The target was a cupin 2 conserved barrel domain-containing protein from the Parcubacteria group, and the sequence used may represent a single domain of it. The binder was an antibody Fv.

Target sequence: MESKEQKIEELKQKGYDPVYVWDAEPNEEDPDHTHPFDTHLIILGGEIEIRMENKSIILQSGNVIDILREKVHYGKAGIQGCRYIVAEKH

Starting Fv: VH: EVQLQQSGAEIVRSGASVKLSCAASGFTIIYTRMHWVKQRPEQGLEWIGWINPRNGYTAYAPKFQGKATMTADTSSNTAYLQLSRLTSEDTAVYFCNGTSHQSDEELVDYWGQGTTLTVSS VL: DVLMTQTPLSLPVSLGDQASISCRSSQSLDNENGGHNLEWYLQKPGQSPKLLIYKYSIRASGVPDRFSGSGSGTDFTLKISRVEAEDLGVYYCFQKTYTPHTFGGGTKLEIK

The predicted pose of the binder on its target:
Amino acid sequence: MESKEQKIEELKQKGYDPVYVWDAEPNEEDPDHTHPFDTHLIILGGEIEIRMENKSIILQSGNVIDILREKVHYGKAGIQGCRYIVAEKH
Amino acid sequence: EVQLQQSGAEIVRSGASVKLSCAASGFTIIYTRMHWVKQRPEQGLEWIGWINPRNGYTAYAPKFQGKATMTADTSSNTAYLQLSRLTSEDTAVYFCNGTSHQSDEELVDYWGQGTTLTVSS
Amino acid sequence: DVLMTQTPLSLPVSLGDQASISCRSSQSLDNENGGHNLEWYLQKPGQSPKLLIYKYSIRASGVPDRFSGSGSGTDFTLKISRVEAEDLGVYYCFQKTYTPHTFGGGTKLEIK
Repeated sequence: MESKEQKIEELKQKGYDPVYVWDAEPNEEDPDHTHPFDTHLIILGGEIEIRMENKSIILQSGNVIDILREKVHYGKAGIQGCRYIVAEKH
Repeated sequence: EVQLQQSGAEIVRSGASVKLSCAASGFTIIYTRMHWVKQRPEQGLEWIGWINPRNGYTAYAPKFQGKATMTADTSSNTAYLQLSRLTSEDTAVYFCNGTSHQSDEELVDYWGQGTTLTVSS
Repeated sequence: DVLMTQTPLSLPVSLGDQASISCRSSQSLDNENGGHNLEWYLQKPGQSPKLLIYKYSIRASGVPDRFSGSGSGTDFTLKISRVEAEDLGVYYCFQKTYTPHTFGGGTKLEIK
């Protein structure tokens, strides 16, 4: 299953709402913050650095990450940007 | 239906500031990238910048750094453009534009009707 | 900044003609993770711009199939296979691959 649309539909069926795509531009940042909801990210292309709990990882196409509610996290898209699915469970 | 409703025409004195608004209906701006575009009379389009309403991150064209300030209020589903230290060069129509990929690969791309700003001496 | 050069600046036509508008970027719009993020807009007099083509070749919803976009790298073309009266106005290309995003200078499609 490689279709963006298929991944989005599966997440909606699992109870995520909303589920959307974000096309982060080169070096676009998501400064340190928290959410009152759980977040599931699926990387479709490019790279993004996610920093959480003093640990930083680089995510690339096909990688996924769960960011639990109230976890402080930071994101920064790579030099070619990053396209990813965002799914929220409230 | 998706709509971006912009605030009404403004006549403002040189040196003052103005804040223009762009209210969305039919979608929520937190899932979009909101752009602002300038068009001087009888001239082409100039990109001012965009804002991510969810986190407040902005990108500006260099020409508008220090001139324009974009903000968004997710509770009122409205994006704002503030222009400072107005001169006659700021006389223009200002458009807002919202874009996102919501489903089925269809791009959502809507434009407000534009707000005419006239800067008087 | 990526400079977008449109040609021609003015394109006089008769209704039913084919029309072709060129847009050239000062650097490649190829993006390894997302492809070419080039758009075409039509602005009719007194109106806001309206999206015709995104990702250089994909027609936006509701856009007639007489509009087609093509190109790669630095060279992009919008074609109208059979011009109708509602197609008259100013066409802009717009690149979103790099910040700042930049418009072309516009091409006015008008009656001879």

The site comprised a strand bearing P18, Y20 and W22, an acidic stretch from D23 to D30, a helix near the N-terminus, and the region around G45 and Q80. Target residues are written without a prefix, whereas H: and L: mark the binder's heavy and light chains, each numbered sequentially. All structures and binding effects described here came from computation rather than experiment. Each mutant was compared with its parent, the best design at that point.

## H:S103L

Mutation of S to L at position H:103, in CDR-H3, was predicted to be highly advantageous. The serine had made no lasting contact, whereas the leucine lay against I8, V19 and Y20 and hydrogen-bonded to K4 through its backbone. Nearby, H:E105 exchanged an unfavorable approach to E5 for a salt bridge with K4. Covering the hydrophobic patch between helix and strand probably drove the gain, and this mutant became the parent.

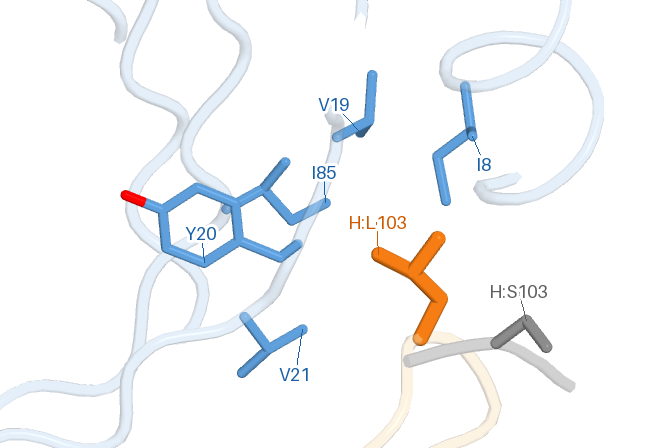
S to L at position H:103, with the old side chain in gray, the new one in orange, and target residues including I8, V19 and Y20 in blue. These views use one predicted model apiece and draw its polar contacts as dashes; the discussion ignores those that don't recur across predictions.

## H:Y57K

The calculation strongly disfavored Y to K at position H:57, in CDR-H2. The tyrosine had rested against E28 and E29 and hydrogen-bonded to the N27 backbone, while the lysine only grazed E29. Although a positive charge might seem suited to this acidic stretch, it apparently could not replace the ring's broad surface.

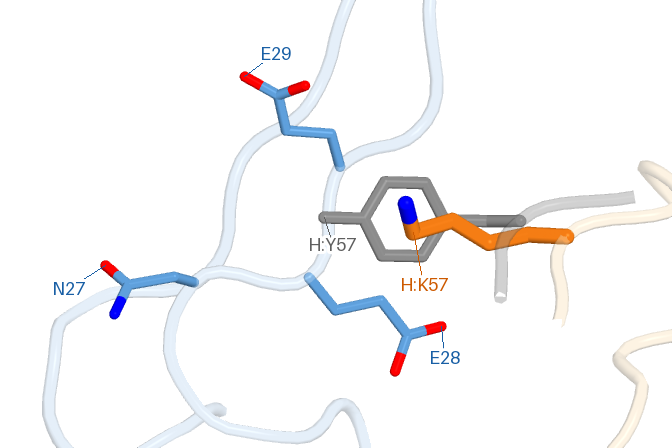
Y to K at position H:57, shown with N27, E28 and E29.

## H:R33E

With R to E at position H:33, in CDR-H1, predicted affinity was far lower. The arginine had formed a salt bridge with E28 and a hydrogen bond to the D23 backbone. Glutamate kept the packing against W22 and E25 but lost both polar interactions and placed a negative charge beside E25, probably adding repulsion to the loss.

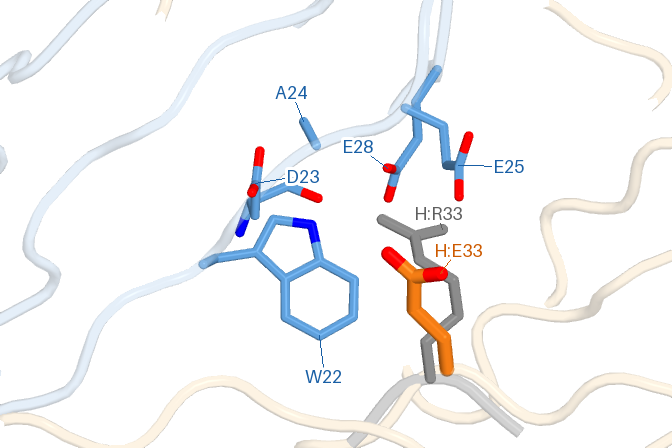
R to E at position H:33, shown with W22, D23, E25 and E28.

## L:E32P

Replacing E with P at position L:32, in CDR-L1, was predicted to be tolerated, with essentially no change in rank. A backbone hydrogen bond to Q80 gave way to packing against the same residue, plausibly an even exchange. The parent was retained.

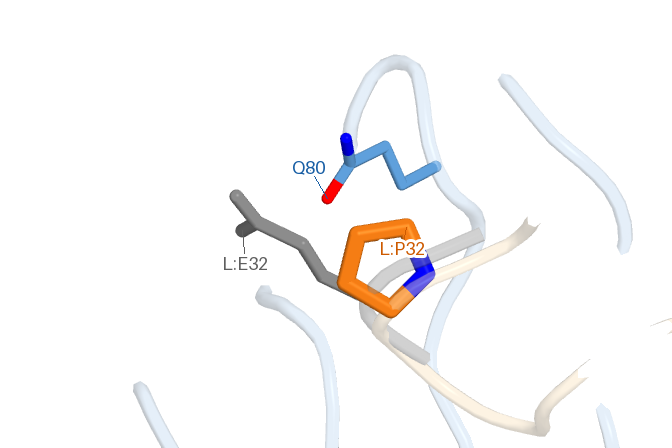
E to P at position L:32, shown with Q80.

## H:Y57P

The mutant with Y to P at position H:57 ranked far lower. Proline touched D30 but gave up the tyrosine's contacts with N27, E28 and E29. As in the lysine mutant, H:N55 also lost its hydrogen bond to the E29 backbone, suggesting that the tyrosine helped to seat its neighbors.

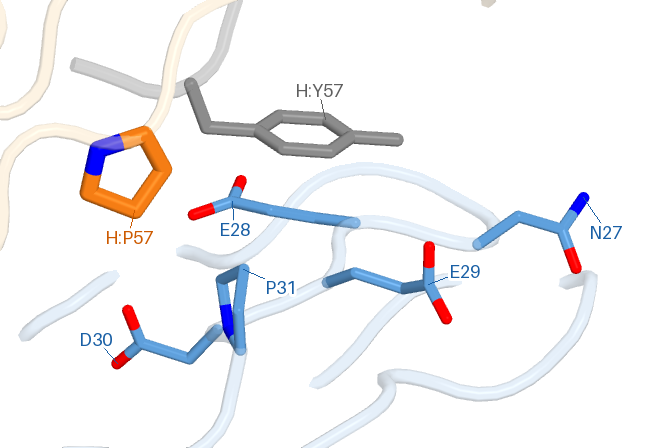
Y to P at position H:57, beside the target segment from N27 to P31.

## L:H101R

In CDR-L3, H to R at position L:101 was predicted to be severely damaging. The histidine's hydrogen bond to E25 became a salt bridge, while L:E32 lost its backbone bond to Q80. These contacts did not readily explain so large a penalty, although the longer side chain may have fitted poorly near H:R33, which also engaged E25.

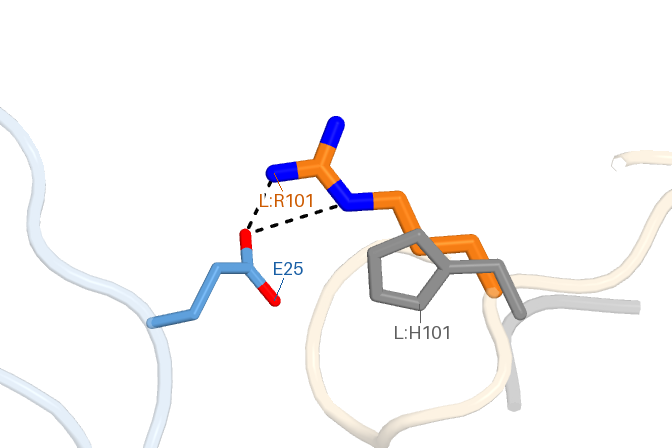
H to R at position L:101, shown with E25.

## H:T32M

Predicted affinity was lower for T to M at position H:32, in CDR-H1. Both residues made only marginal contact with W22, and in the mutant H:L103 lost contact with V19. The cost was probably indirect, with the larger side chain disturbing the adjacent loops.

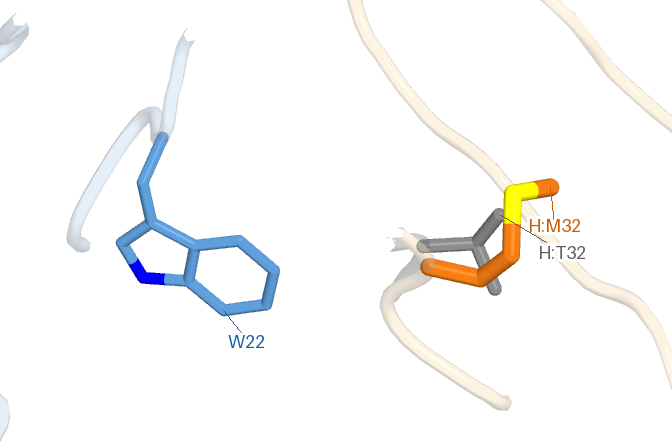
T to M at position H:32, shown with W22.

## L:N33W

The calculation favored N to W at position L:33, in CDR-L1. The asparagine had lain against G45 and G46 and hydrogen-bonded to R83. Tryptophan extended the packing to G81, C82 and R83 and bonded to the Q80 backbone, while L:H36 gained contacts with A24 and E25. Glycines leave the main chain exposed, which probably suited a flat indole ring. This mutant became the new parent.

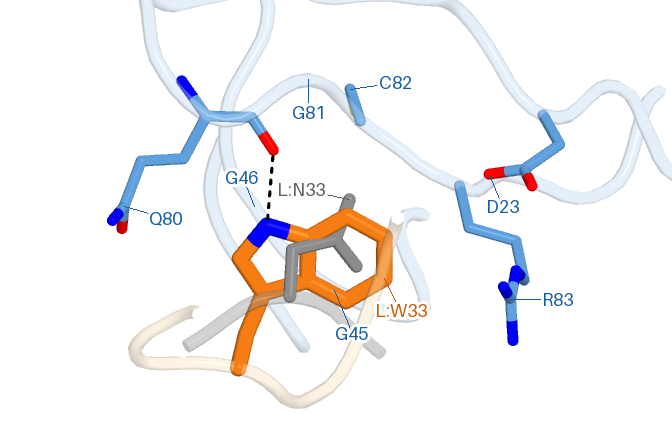
N to W at position L:33, shown with G45, G46 and the segment from Q80 to R83.

## H:Q102F

Changing Q to F at position H:102, in CDR-H3, gave a mutant that ranked much lower. The glutamine had scarcely reached V21, whereas phenylalanine packed against P18 and Y20. However, the salt bridge from H:R33 to E25 disappeared, as did the hydrogen bonds from H:N52 to E28 and from H:H101 to D23. Accommodating the ring apparently shifted the binder, at a cost that new contacts elsewhere did not recover.

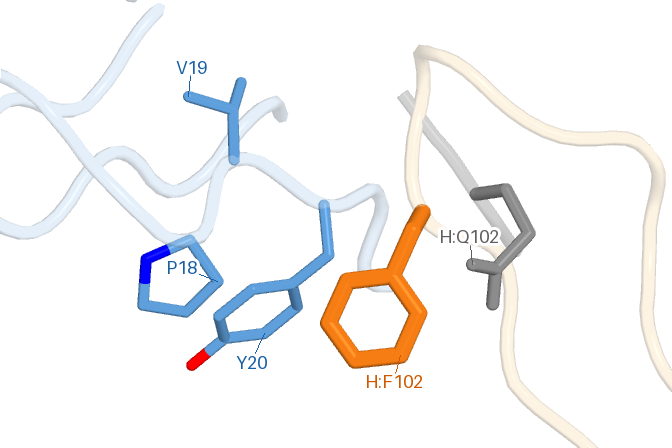
Q to F at position H:102 near P18, V19 and Y20, with the old binder superimposed on the new pose.

## H:N52D

N to D at position H:52, in CDR-H2, was heavily disfavored by the calculation. The asparagine had contacted W22 and hydrogen-bonded to E28. The mutant could not be placed reliably, so any explanation was tentative, but aspartate would have replaced a hydrogen-bond donor with a negative charge beside E28.

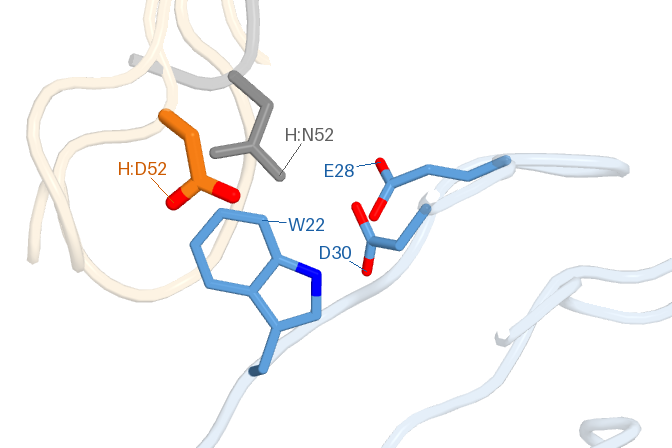
N to D at position H:52, shown with W22, E28 and D30.

## H:R54Y

Predicted affinity was also much lower with R to Y at position H:54, in CDR-H2. The arginine had formed a salt bridge with D30, which a neutral tyrosine could not reproduce. That loss was a plausible cause, although the mutant's binding geometry was too uncertain to confirm it.

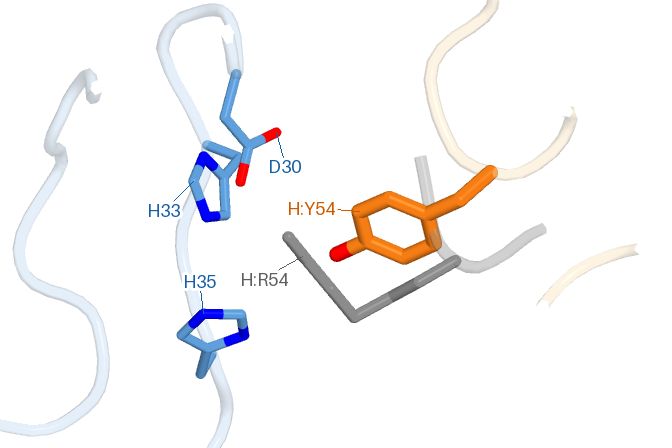
R to Y at position H:54, shown with D30, H33 and H35.

## H:R33S

The substitution of R to S at position H:33 was predicted to be damaging. Serine touched and hydrogen-bonded to E25, as H:H35 now also bonded to it, but the arginine's salt bridges to E25 and E28 and its contacts with W22 and D23 were gone. Taken with the larger penalty for glutamate on an earlier parent, this suggested that removing the positive charge was costly and reversing it more so.

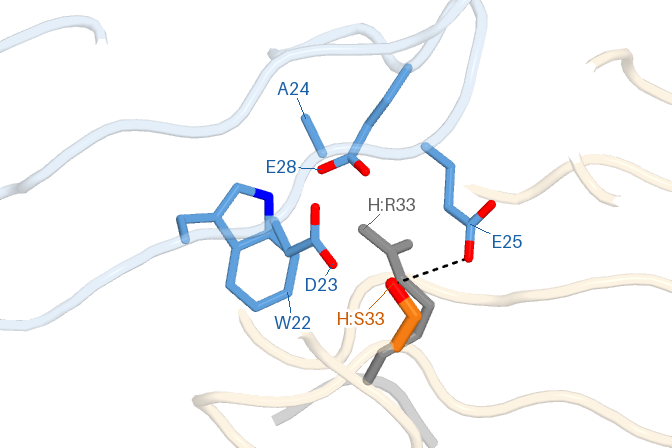
R to S at position H:33, shown with W22, D23, E25 and E28.

## L:N31Y

A mutant carrying N to Y at position L:31, in CDR-L1, ranked lower than the parent. Tyrosine still lay against Q80 but lacked the asparagine's hydrogen bond to its backbone, and L:W33 lost contact with G81 and C82. The small amide may therefore have helped to hold the tryptophan in place.

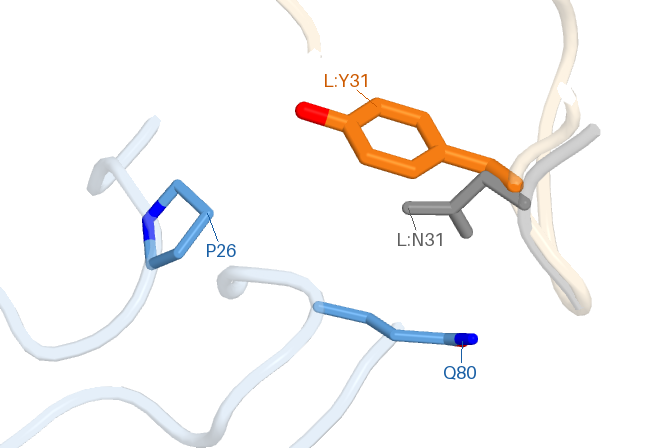
N to Y at position L:31, shown with P26 and Q80.

## H:Y57K with L:W33 present

Y to K at position H:57, repeated on the current parent, was again strongly disfavored by the calculation. The tyrosine's packing against E28 and E29 was replaced by glancing contacts with E29 and P31. The additional light-chain contacts evidently did not make the ring dispensable.

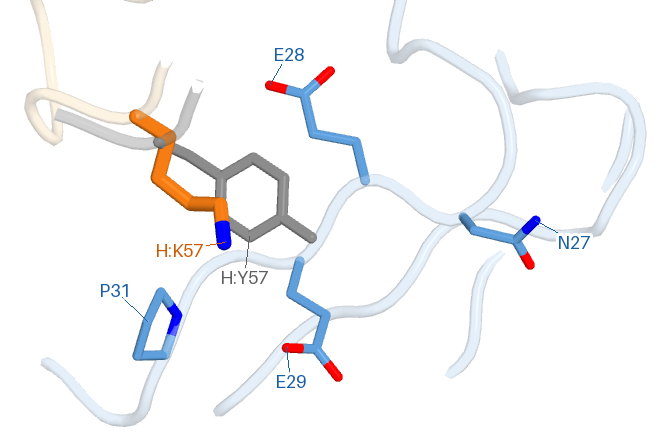
Y to K at position H:57, shown with N27, E28, E29 and P31.

## H:Q102T

For Q to T at position H:102, predicted affinity was higher. Like glutamine, threonine hardly contacted V21, so direct contacts did not explain the gain. Elsewhere, H:E105 settled against L44 and R83 and H:D104 approached the like-charged E5, while H:H101 lost its bond to D23 and H:L103 its contact with V21. A compact side chain may have let CDR-H3 adjust without the disruption seen with phenylalanine. The mutation was carried forward.

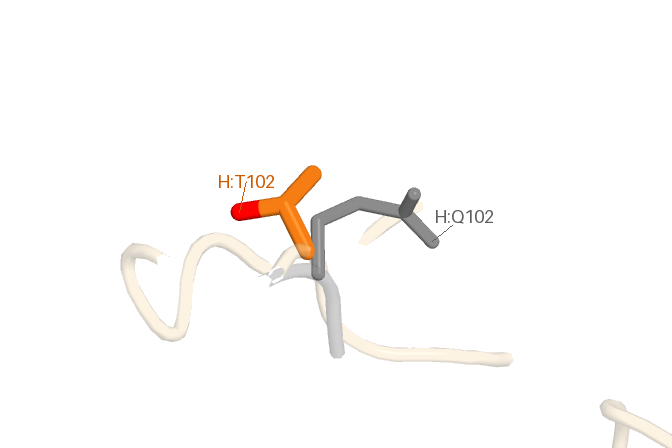
Q to T at position H:102, with no target residue close enough to be drawn.

## H:D104S

The rank was about the same after D to S at position H:104, in CDR-H3. Serine removed the negative charge near E5 and only brushed K4. The repulsion had presumably been weak, and the parent was kept.

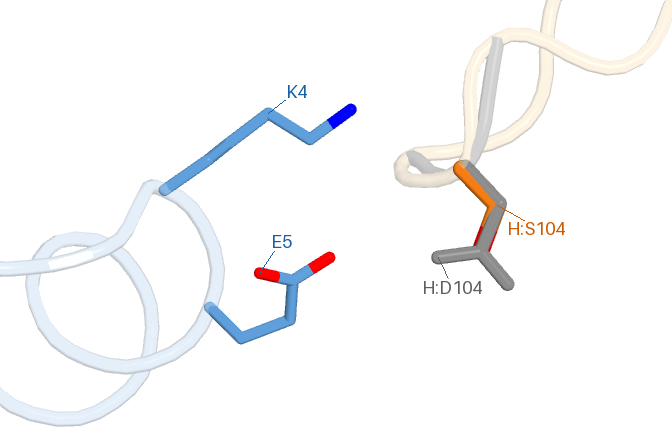
D to S at position H:104, shown with K4 and E5.

## The resulting design

The best design combined S to L at position H:103, N to W at position L:33 and Q to T at position H:102. It ranked far higher than the starting Fv, and its interface was predicted with confidence.

Final Fv: VH: EVQLQQSGAEIVRSGASVKLSCAASGFTIIYTRMHWVKQRPEQGLEWIGWINPRNGYTAYAPKFQGKATMTADTSSNTAYLQLSRLTSEDTAVYFCNGTSHTLDEELVDYWGQGTTLTVSS VL: DVLMTQTPLSLPVSLGDQASISCRSSQSLDNEWGGHNLEWYLQKPGQSPKLLIYKYSIRASGVPDRFSGSGSGTDFTLKISRVEAEDLGVYYCFQKTYTPHTFGGGTKLEIK

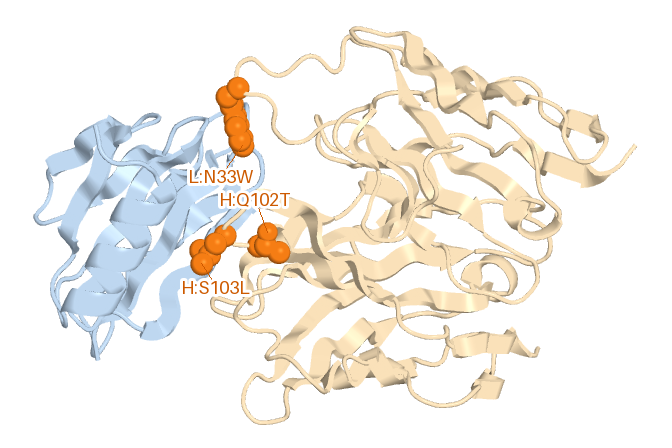
The final complex, with the target in pale blue, the binder in pale orange and the side chains that differ from the start as orange spheres.

Along the acidic stretch, the predictions favored arginine at H:33 facing E25 and E28, arginine at H:54 facing D30, neutral hydrogen-bonding residues at H:52 and L:101, and a tyrosine ring at H:57 against E28 and E29. On either side, they favored added nonpolar contact: leucine at H:103 on I8, V19 and Y20, and tryptophan at L:33 over G45, G46 and G81, with a small amide at L:31 bonded to Q80. Compact threonines were preferred at H:32 and H:102, while L:32 and H:104 accepted the substitutions tried.

The predictions argued against acidic residues facing the acidic stretch and against added bulk at H:32, H:102 and L:31. They also disfavored positive charge at H:57 and L:101, where an opposite charge on the target was not enough to justify replacing a residue that already fitted.